# A minibinder against a bacterial metallopeptidase

The target, a bacterial metallopeptidase family protein, presents a surface of helices and short loops, with nonpolar side chains in the middle and charged ones around the rim. An 84-residue helical minibinder covers this surface. All structures and binding effects described here come from computation, and none has been measured.

Target sequence: MTFKVSKEEFERLVGKAVDALPRKFAKILKEEVPVVVRFRPARDEKKNLGLEEDELLLGLSTGPVKGGRVLEDSGGQEPPMIHLFQGDIEESSDSRAGLEREVRMTLIHELGHYLGMTEEDMERLGYE

Starting binder: MSEYEEEIKAKSKEGGPNGGRAFFFAMLVLEFYEELAKEGKSENLEEIVKIIEVLLKDIEEAMSRFEKFLEDNDLKEAFKEMLS

The binder's second helix lies against target Phe25, Ile108, Leu115 and Met117, while its fourth and fifth helices meet target Arg124, Leu125 and Tyr127. Each candidate is built on the incumbent, the best design so far, and judged against it.

## The central helix and its flanks

The first candidate, Glu5Arg with Arg21Ala and Phe24Met, is predicted to be strongly affinity-lowering. No reliable pose emerges, so we can only read what is removed. On the binder's second helix, Arg21 forms a salt bridge with target Asp121, and Phe24 nestles among target Phe25, Ile108, Leu111, Gly112, Leu115, Met117 and Met122. Binder Glu5, on the first helix, only grazes target Lys24. The central edits are the likelier culprits, though neither is isolated.

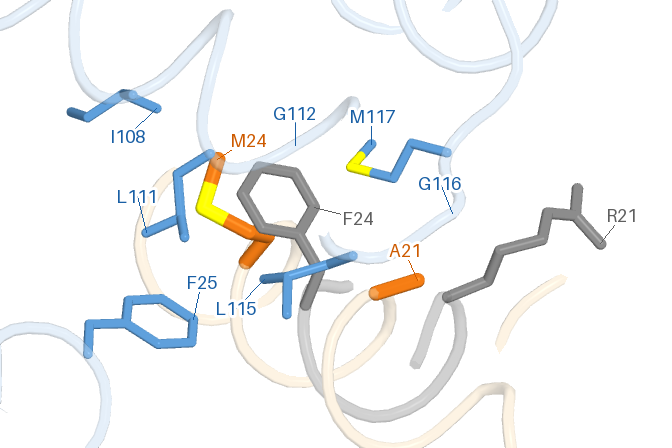
Phe24Met and Arg21Ala near target Phe25, Ile108, Leu115 and Met117, with old side chains gray, new ones orange and target residues blue. The close-ups each come from a single predicted structure, whose polar contacts are dashed; the description keeps to bonds found in a majority of the models.

Arg21Ile, Phe24Tyr and Leu83Gln together give a large predicted affinity loss, again without a dependable pose. Isoleucine cannot form the salt bridge, tyrosine brings a hydroxyl to a nonpolar pocket, and glutamine replaces the fifth-helix leucine that touches target Tyr127. Any of these could contribute.

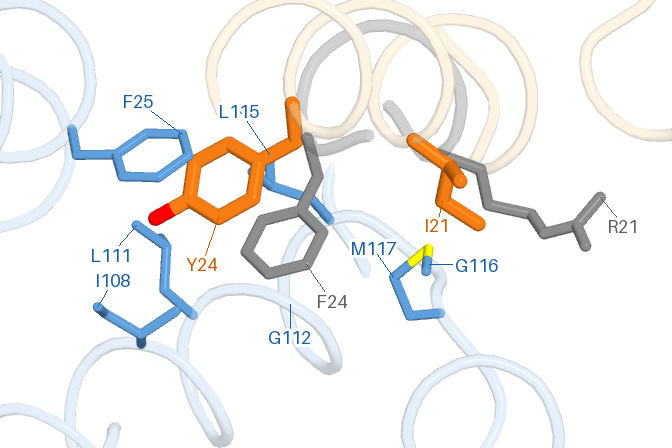
Phe24Tyr and Arg21Ile laid onto the earlier pose, near target Phe25, Ile108, Leu115 and Met117.

For Glu67Gln, on the binder's fourth helix, the call is that modelled binding stays about flat. The glutamate's salt bridge with target Arg124 becomes a hydrogen bond, and the side chains still lie together. A neutral polar partner apparently serves as well, perhaps because binder Glu60 also supplies a countercharge. The incumbent stays.

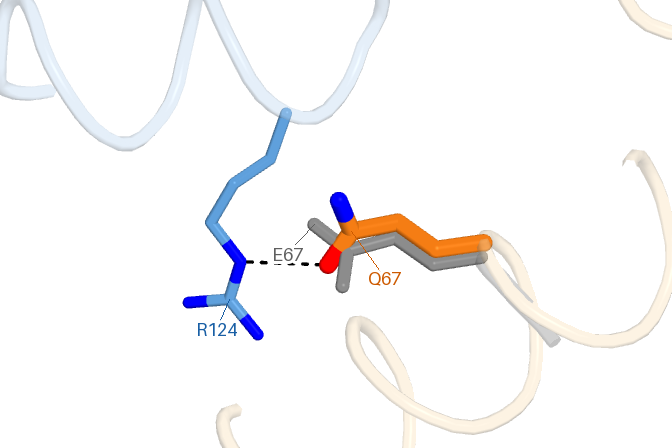
Glu67Gln beside target Arg124.

With Phe25Asn in the second helix, the binder is predicted to hold the target far more loosely. Binder Phe25 rests against target Leu125, and with asparagine the complex cannot be placed reliably. This lone edit suggests that the position needs nonpolar bulk, for the contact itself or to support the binder's fold.

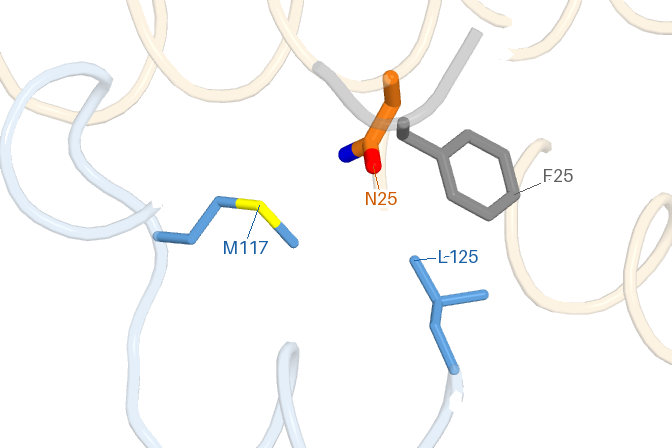
Phe25Asn near target Met117 and Leu125.

Ser84Arg, at the binder's C-terminus, comes out as affinity-preserving in the model and is not kept. Both serine and arginine touch target Met105. The longer, charged side chain finds no new partner, as one might expect at a mobile chain end.

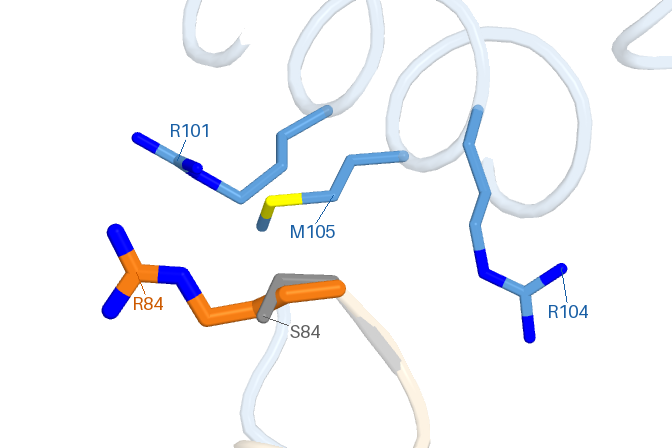
Ser84Arg near target Arg101, Arg104 and Met105.

Combining Arg21Met, Phe24Met and Ser84Leu brings a steep loss of predicted affinity, with no trustworthy pose. Methionine keeps some of arginine's reach but has no charge for target Asp121, and in the pocket it trades a flat, rigid ring for a flexible chain. The terminal leucine's share is unknown.

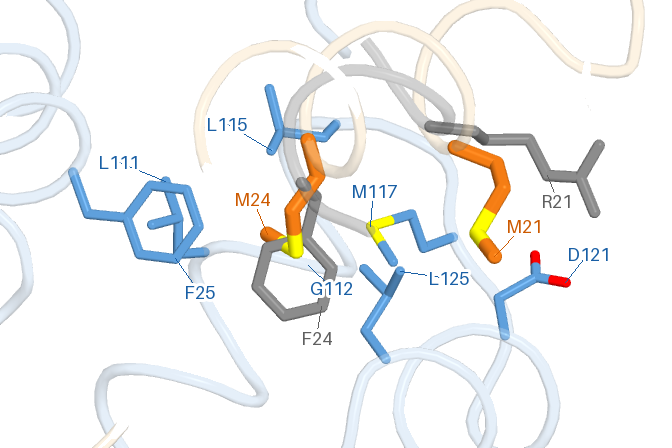
Phe24Met and Arg21Met near target Phe25, Leu115, Met117 and Asp121.

The call on Pro17Leu, Arg21Gln and Phe25Leu is that computed binding falls sharply. Binder Gln21 keeps the backbone hydrogen bond to target Leu115 and adds a bond to the backbone of target Gly116, but the salt bridge is gone. Binder Leu25 only skims target Leu125. In the binder's loop, Pro17 brushed target Leu115, whereas Leu17 meets target Val65. Fresh contacts from binder Met63 and Ser84 evidently do not compensate.

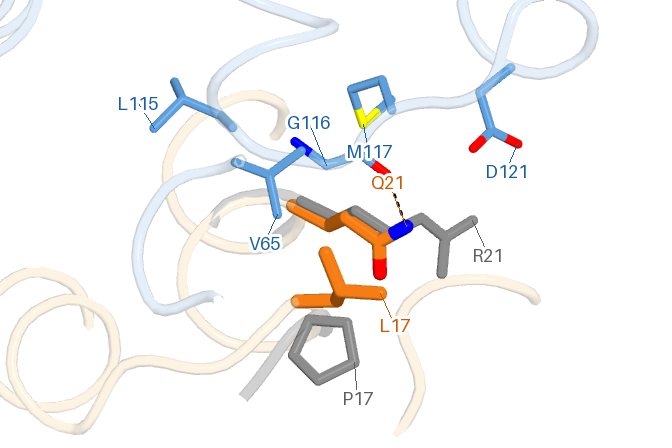
Arg21Gln and Pro17Leu near target Val65, Leu115, Gly116 and Asp121.

With Arg21Glu, Leu28Tyr and Leu83Lys, the binder is expected to bind much more weakly, and its placement is uncertain. Glutamate would face the like charge of target Asp121. The other edits put a bulky ring where leucine met target Phe25 and a charge where leucine met target Tyr127, so repulsion is only one possible cause.

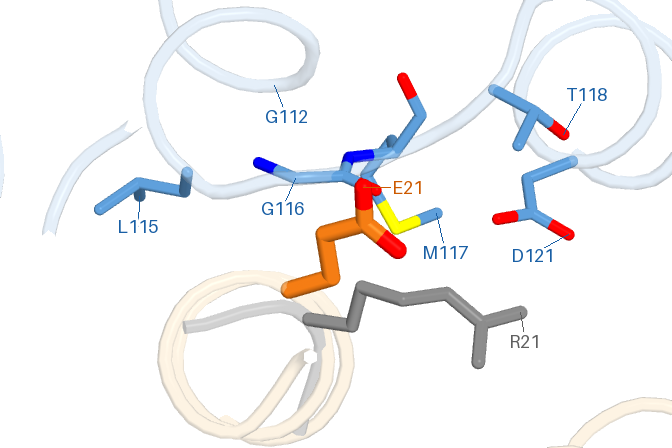
Arg21Glu laid onto the earlier pose, near target Leu115, Gly116, Met117 and Asp121.

## The first and fourth helices

Ser12Tyr, on the binder's first helix, is predicted to be affinity-enhancing. Serine has no lasting contact with the target. Tyrosine reaches target Ile28, Glu32, Lys66 and Leu115, and hydrogen-bonds to Glu32. It appears well matched to this mixed patch, with a ring to cover the nonpolar part and a hydroxyl for the carboxylate. This candidate becomes the incumbent.

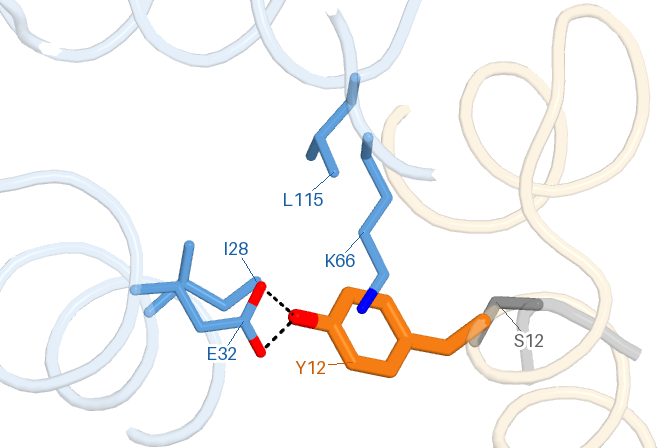
Ser12Tyr among target Ile28, Glu32, Lys66 and Leu115.

Lys13Glu, Met63Leu and Glu67Gln together yield a predicted affinity gain. Binder position 13, on the first helix, stays clear of the target. On the fourth helix, Met63 touched target Asp121 and Arg124, whereas Leu63 lies against target Arg124 and Leu125, and binder Phe66 picks up Leu125 too. Binder Gln67 again swaps a salt bridge for a hydrogen bond to target Arg124. Better nonpolar packing is a plausible explanation, but no single edit can take the credit. All three enter the incumbent.

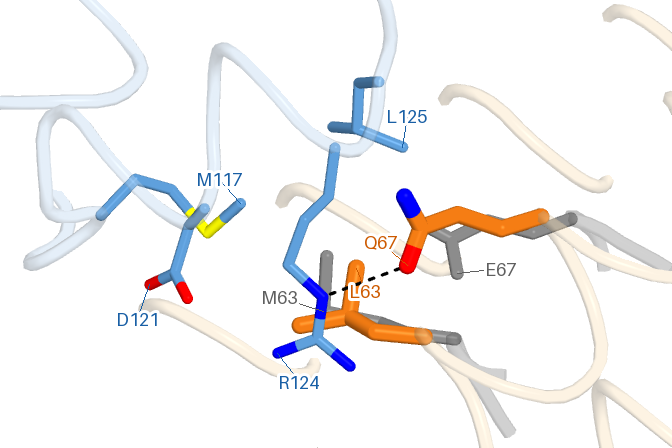
Met63Leu and Glu67Gln near target Met117, Asp121, Arg124 and Leu125.

For Tyr12Asn, Arg21Ser and Leu63Thr, the prediction is that binding is far down, with no credible pose. Smaller polar residues replace the ring on target Ile28, the bridge to target Asp121 and the leucine against target Leu125. With separate parts of the interface trimmed at once, their costs cannot be told apart.

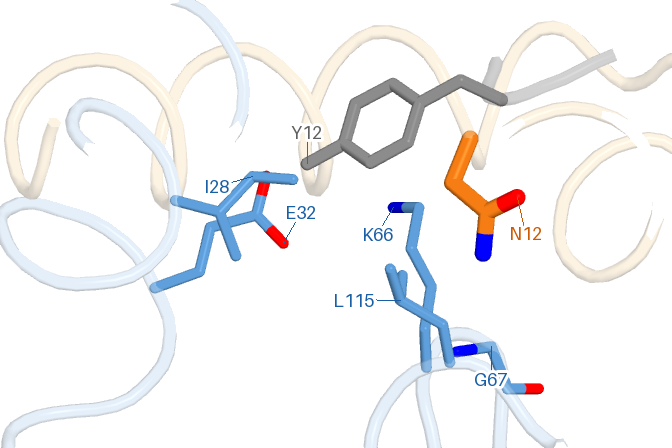
Tyr12Asn laid onto the earlier pose, near target Ile28, Glu32, Lys66 and Leu115.

Given Lys9Glu on its first helix, the binder is predicted to bind about as before. Lysine had no steady partner, while glutamate forms a salt bridge with target Lys24. Exposed ion pairs often barely repay the cost of shedding water, which may be the case here. The edit is left behind.

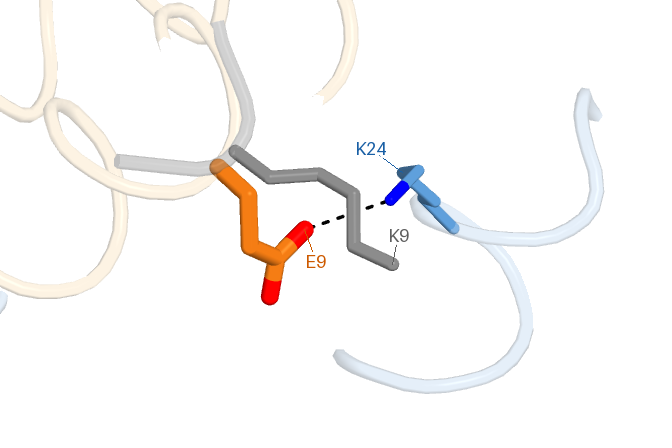
Lys9Glu beside target Lys24.

Leu63Phe reads as affinity-preserving in the computed complex. The ring keeps leucine's contacts with target Arg124 and Leu125 and extends to target Met117 and Asp121. However, binder Ser64 loses its hydrogen bond to target Arg124, and binder Arg21 comes close to that same positive charge. These effects may cancel, and the incumbent keeps leucine.

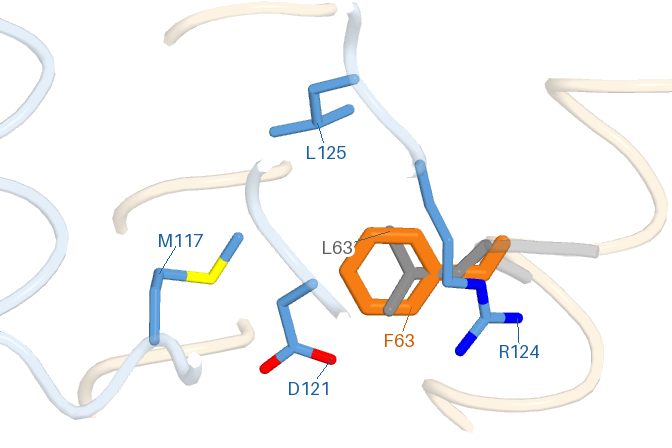
Leu63Phe among target Met117, Asp121, Arg124 and Leu125.

## The nonpolar pocket and the rim

Phe24Lys produces a large loss in predicted affinity, and the pose becomes unreliable. Here the binder's pocket residue is changed alone. Lysine would carry a charge in among target Ile108, Leu115, Met117 and Met122 while giving up the ring's close fit against target Gly112. I infer that the pocket wants a well-fitting nonpolar group.

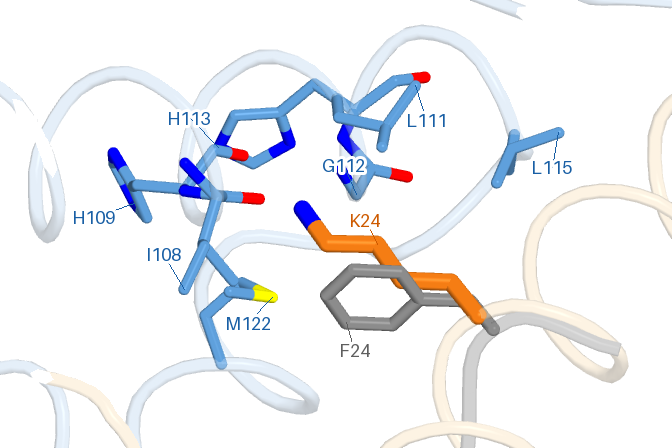
Phe24Lys laid onto the earlier pose, near target Ile108, Gly112, Leu115 and Met122.

The call for Ser2Lys, Lys9Glu and Arg65Tyr is that predicted binding is essentially level. Binder Glu9 again pairs with target Lys24. Binder positions 2, at the N-terminus, and 65, on the fourth helix, have no persistent target contact before or after. The result matches Lys9Glu alone, and nothing is carried forward.

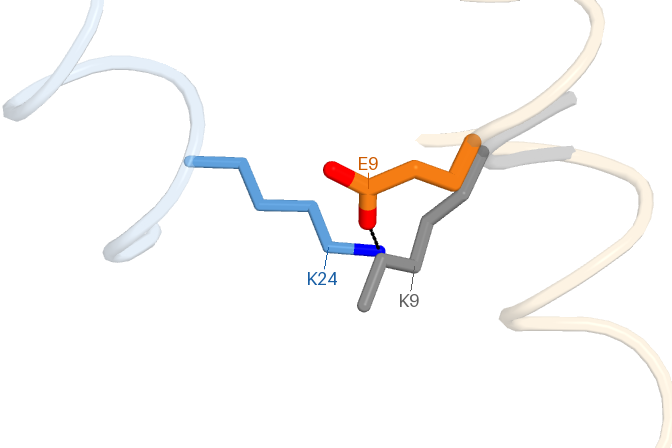
Lys9Glu near target Lys24.

Carrying Arg21Asp, Leu63Phe and Ser84Thr, the binder is modelled as binding far more loosely, with no settled pose. Leu63Phe was neutral alone, and threonine is a modest change at the terminus beside target Arg101 and Met105. Suspicion therefore falls on the aspartate, which is short and has the same charge as target Asp121, although it is not tested separately.

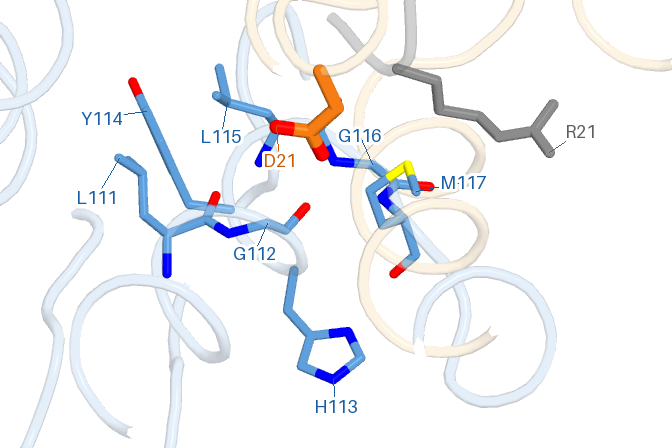
Arg21Asp laid onto the earlier pose, near target Gly112, Leu115, Gly116 and Met117.

Arg21Lys with Phe24Trp and Leu63Phe is computed to be strongly affinity-lowering. Binder Lys21 retains arginine's contacts, including the salt bridge. Binder Trp24 keeps phenylalanine's partners, adds target Leu111 and Leu125, and hydrogen-bonds to the backbone of target Ile108. Yet binder Phe66 and Phe79 both lose target Leu125, as does position 63. The larger rings may prop the neighbouring helices away, so a fuller pocket need not make a better interface.

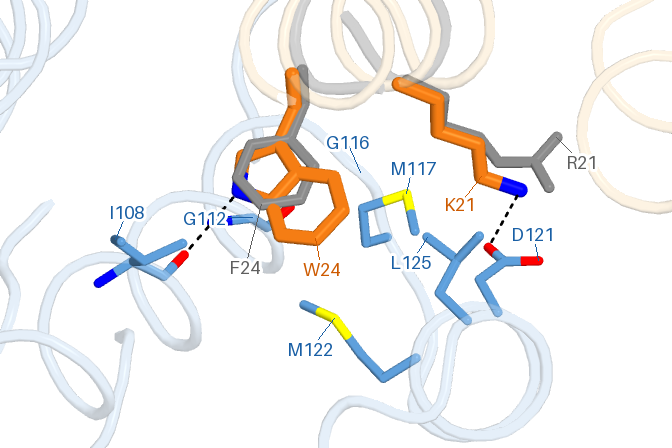
Phe24Trp and Arg21Lys near target Ile108, Gly112, Met117, Asp121 and Leu125.

Leu28Tyr, on the binder's second helix, leads to a large predicted affinity loss. Tyrosine keeps leucine's contact with target Phe25 and reaches target Ile108. Elsewhere, binder Tyr12 leaves target Leu115, binder Ser64 loses its hydrogen bond to target Arg124, and the backbone bond to target Arg104 passes from binder Met82 to Ser84. Such scattered changes suggest that the ring shifts how the binder sits.

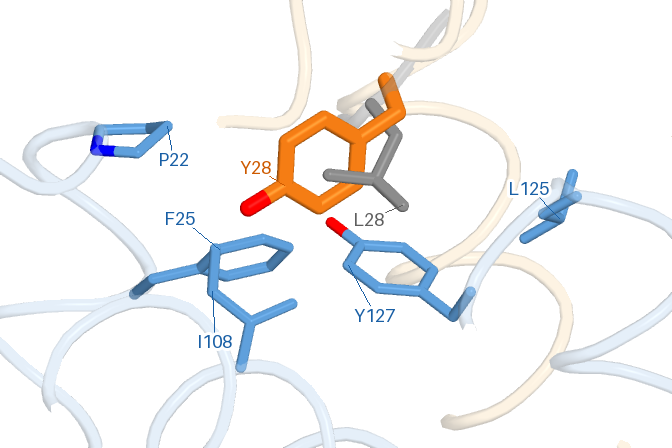
Leu28Tyr near target Pro22, Phe25, Ile108, Leu125 and Tyr127.

For Leu28Phe, the call is that computed binding drops steeply. Phenylalanine likewise adds target Ile108 to the contact with target Phe25, and the hydrogen bonds from binder Ser64 to target Arg124 and from binder Met82 to target Arg104 both disappear. Since the loss occurs without a hydroxyl, the ring's size or shape is the likelier problem. Leucine stays.

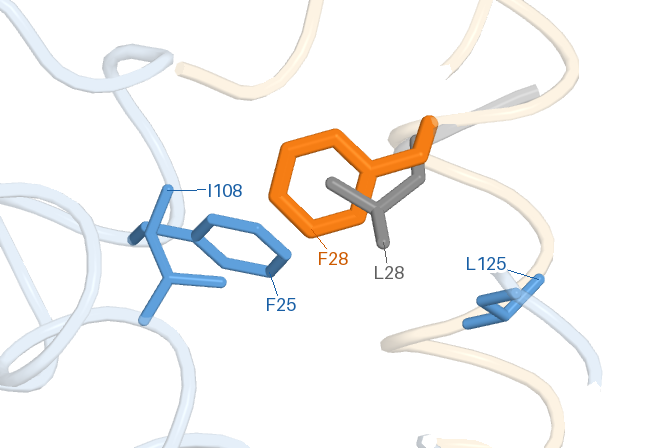
Leu28Phe near target Phe25, Ile108 and Leu125.

## The complete interface

The best design carries Ser12Tyr, Lys13Glu, Met63Leu and Glu67Gln. It is predicted to bind far better than the starting binder, with a confidently modelled interface.

Final binder: MSEYEEEIKAKYEEGGPNGGRAFFFAMLVLEFYEELAKEGKSENLEEIVKIIEVLLKDIEEALSRFQKFLEDNDLKEAFKEMLS

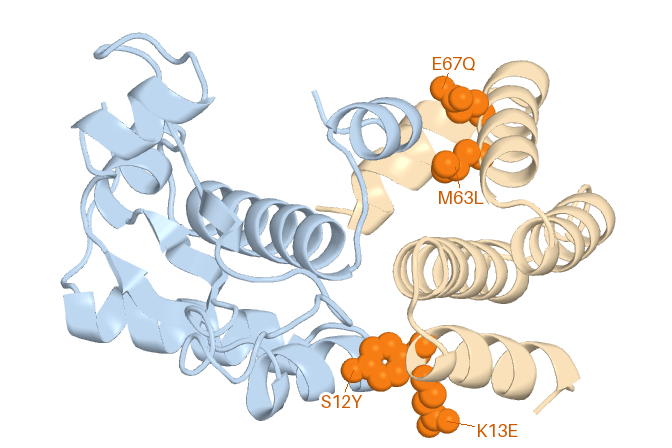
The whole final complex, with the target pale blue, the binder pale orange and side chains that differ from the start as orange spheres.

The predictions favor a nonpolar centre of closely matched size. Binder Phe24 fills the pocket around target Ile108, Leu115 and Met117, and binder Phe25 covers target Leu125 along with Phe66 and Phe79. Binder position 28 does better with leucine than with either aromatic tried, while position 63 accepts leucine or phenylalanine. Binder Phe23 and Met27 also cover target Lys24 and Phe25, but are never varied.

Around that centre, the predictions favor tyrosine at binder position 12, spanning target Ile28 and Glu32. Arginine at binder position 21, paired with target Asp121, is the safest choice, although every replacement comes with other edits. Target Arg124 accepts glutamate or glutamine at binder position 67, and a new salt bridge to target Lys24 adds little. The things to avoid are a charge in the pocket, a small polar residue at binder position 25, probably an acid at 21, and extra bulk that gains a local contact while unseating the rest of the interface.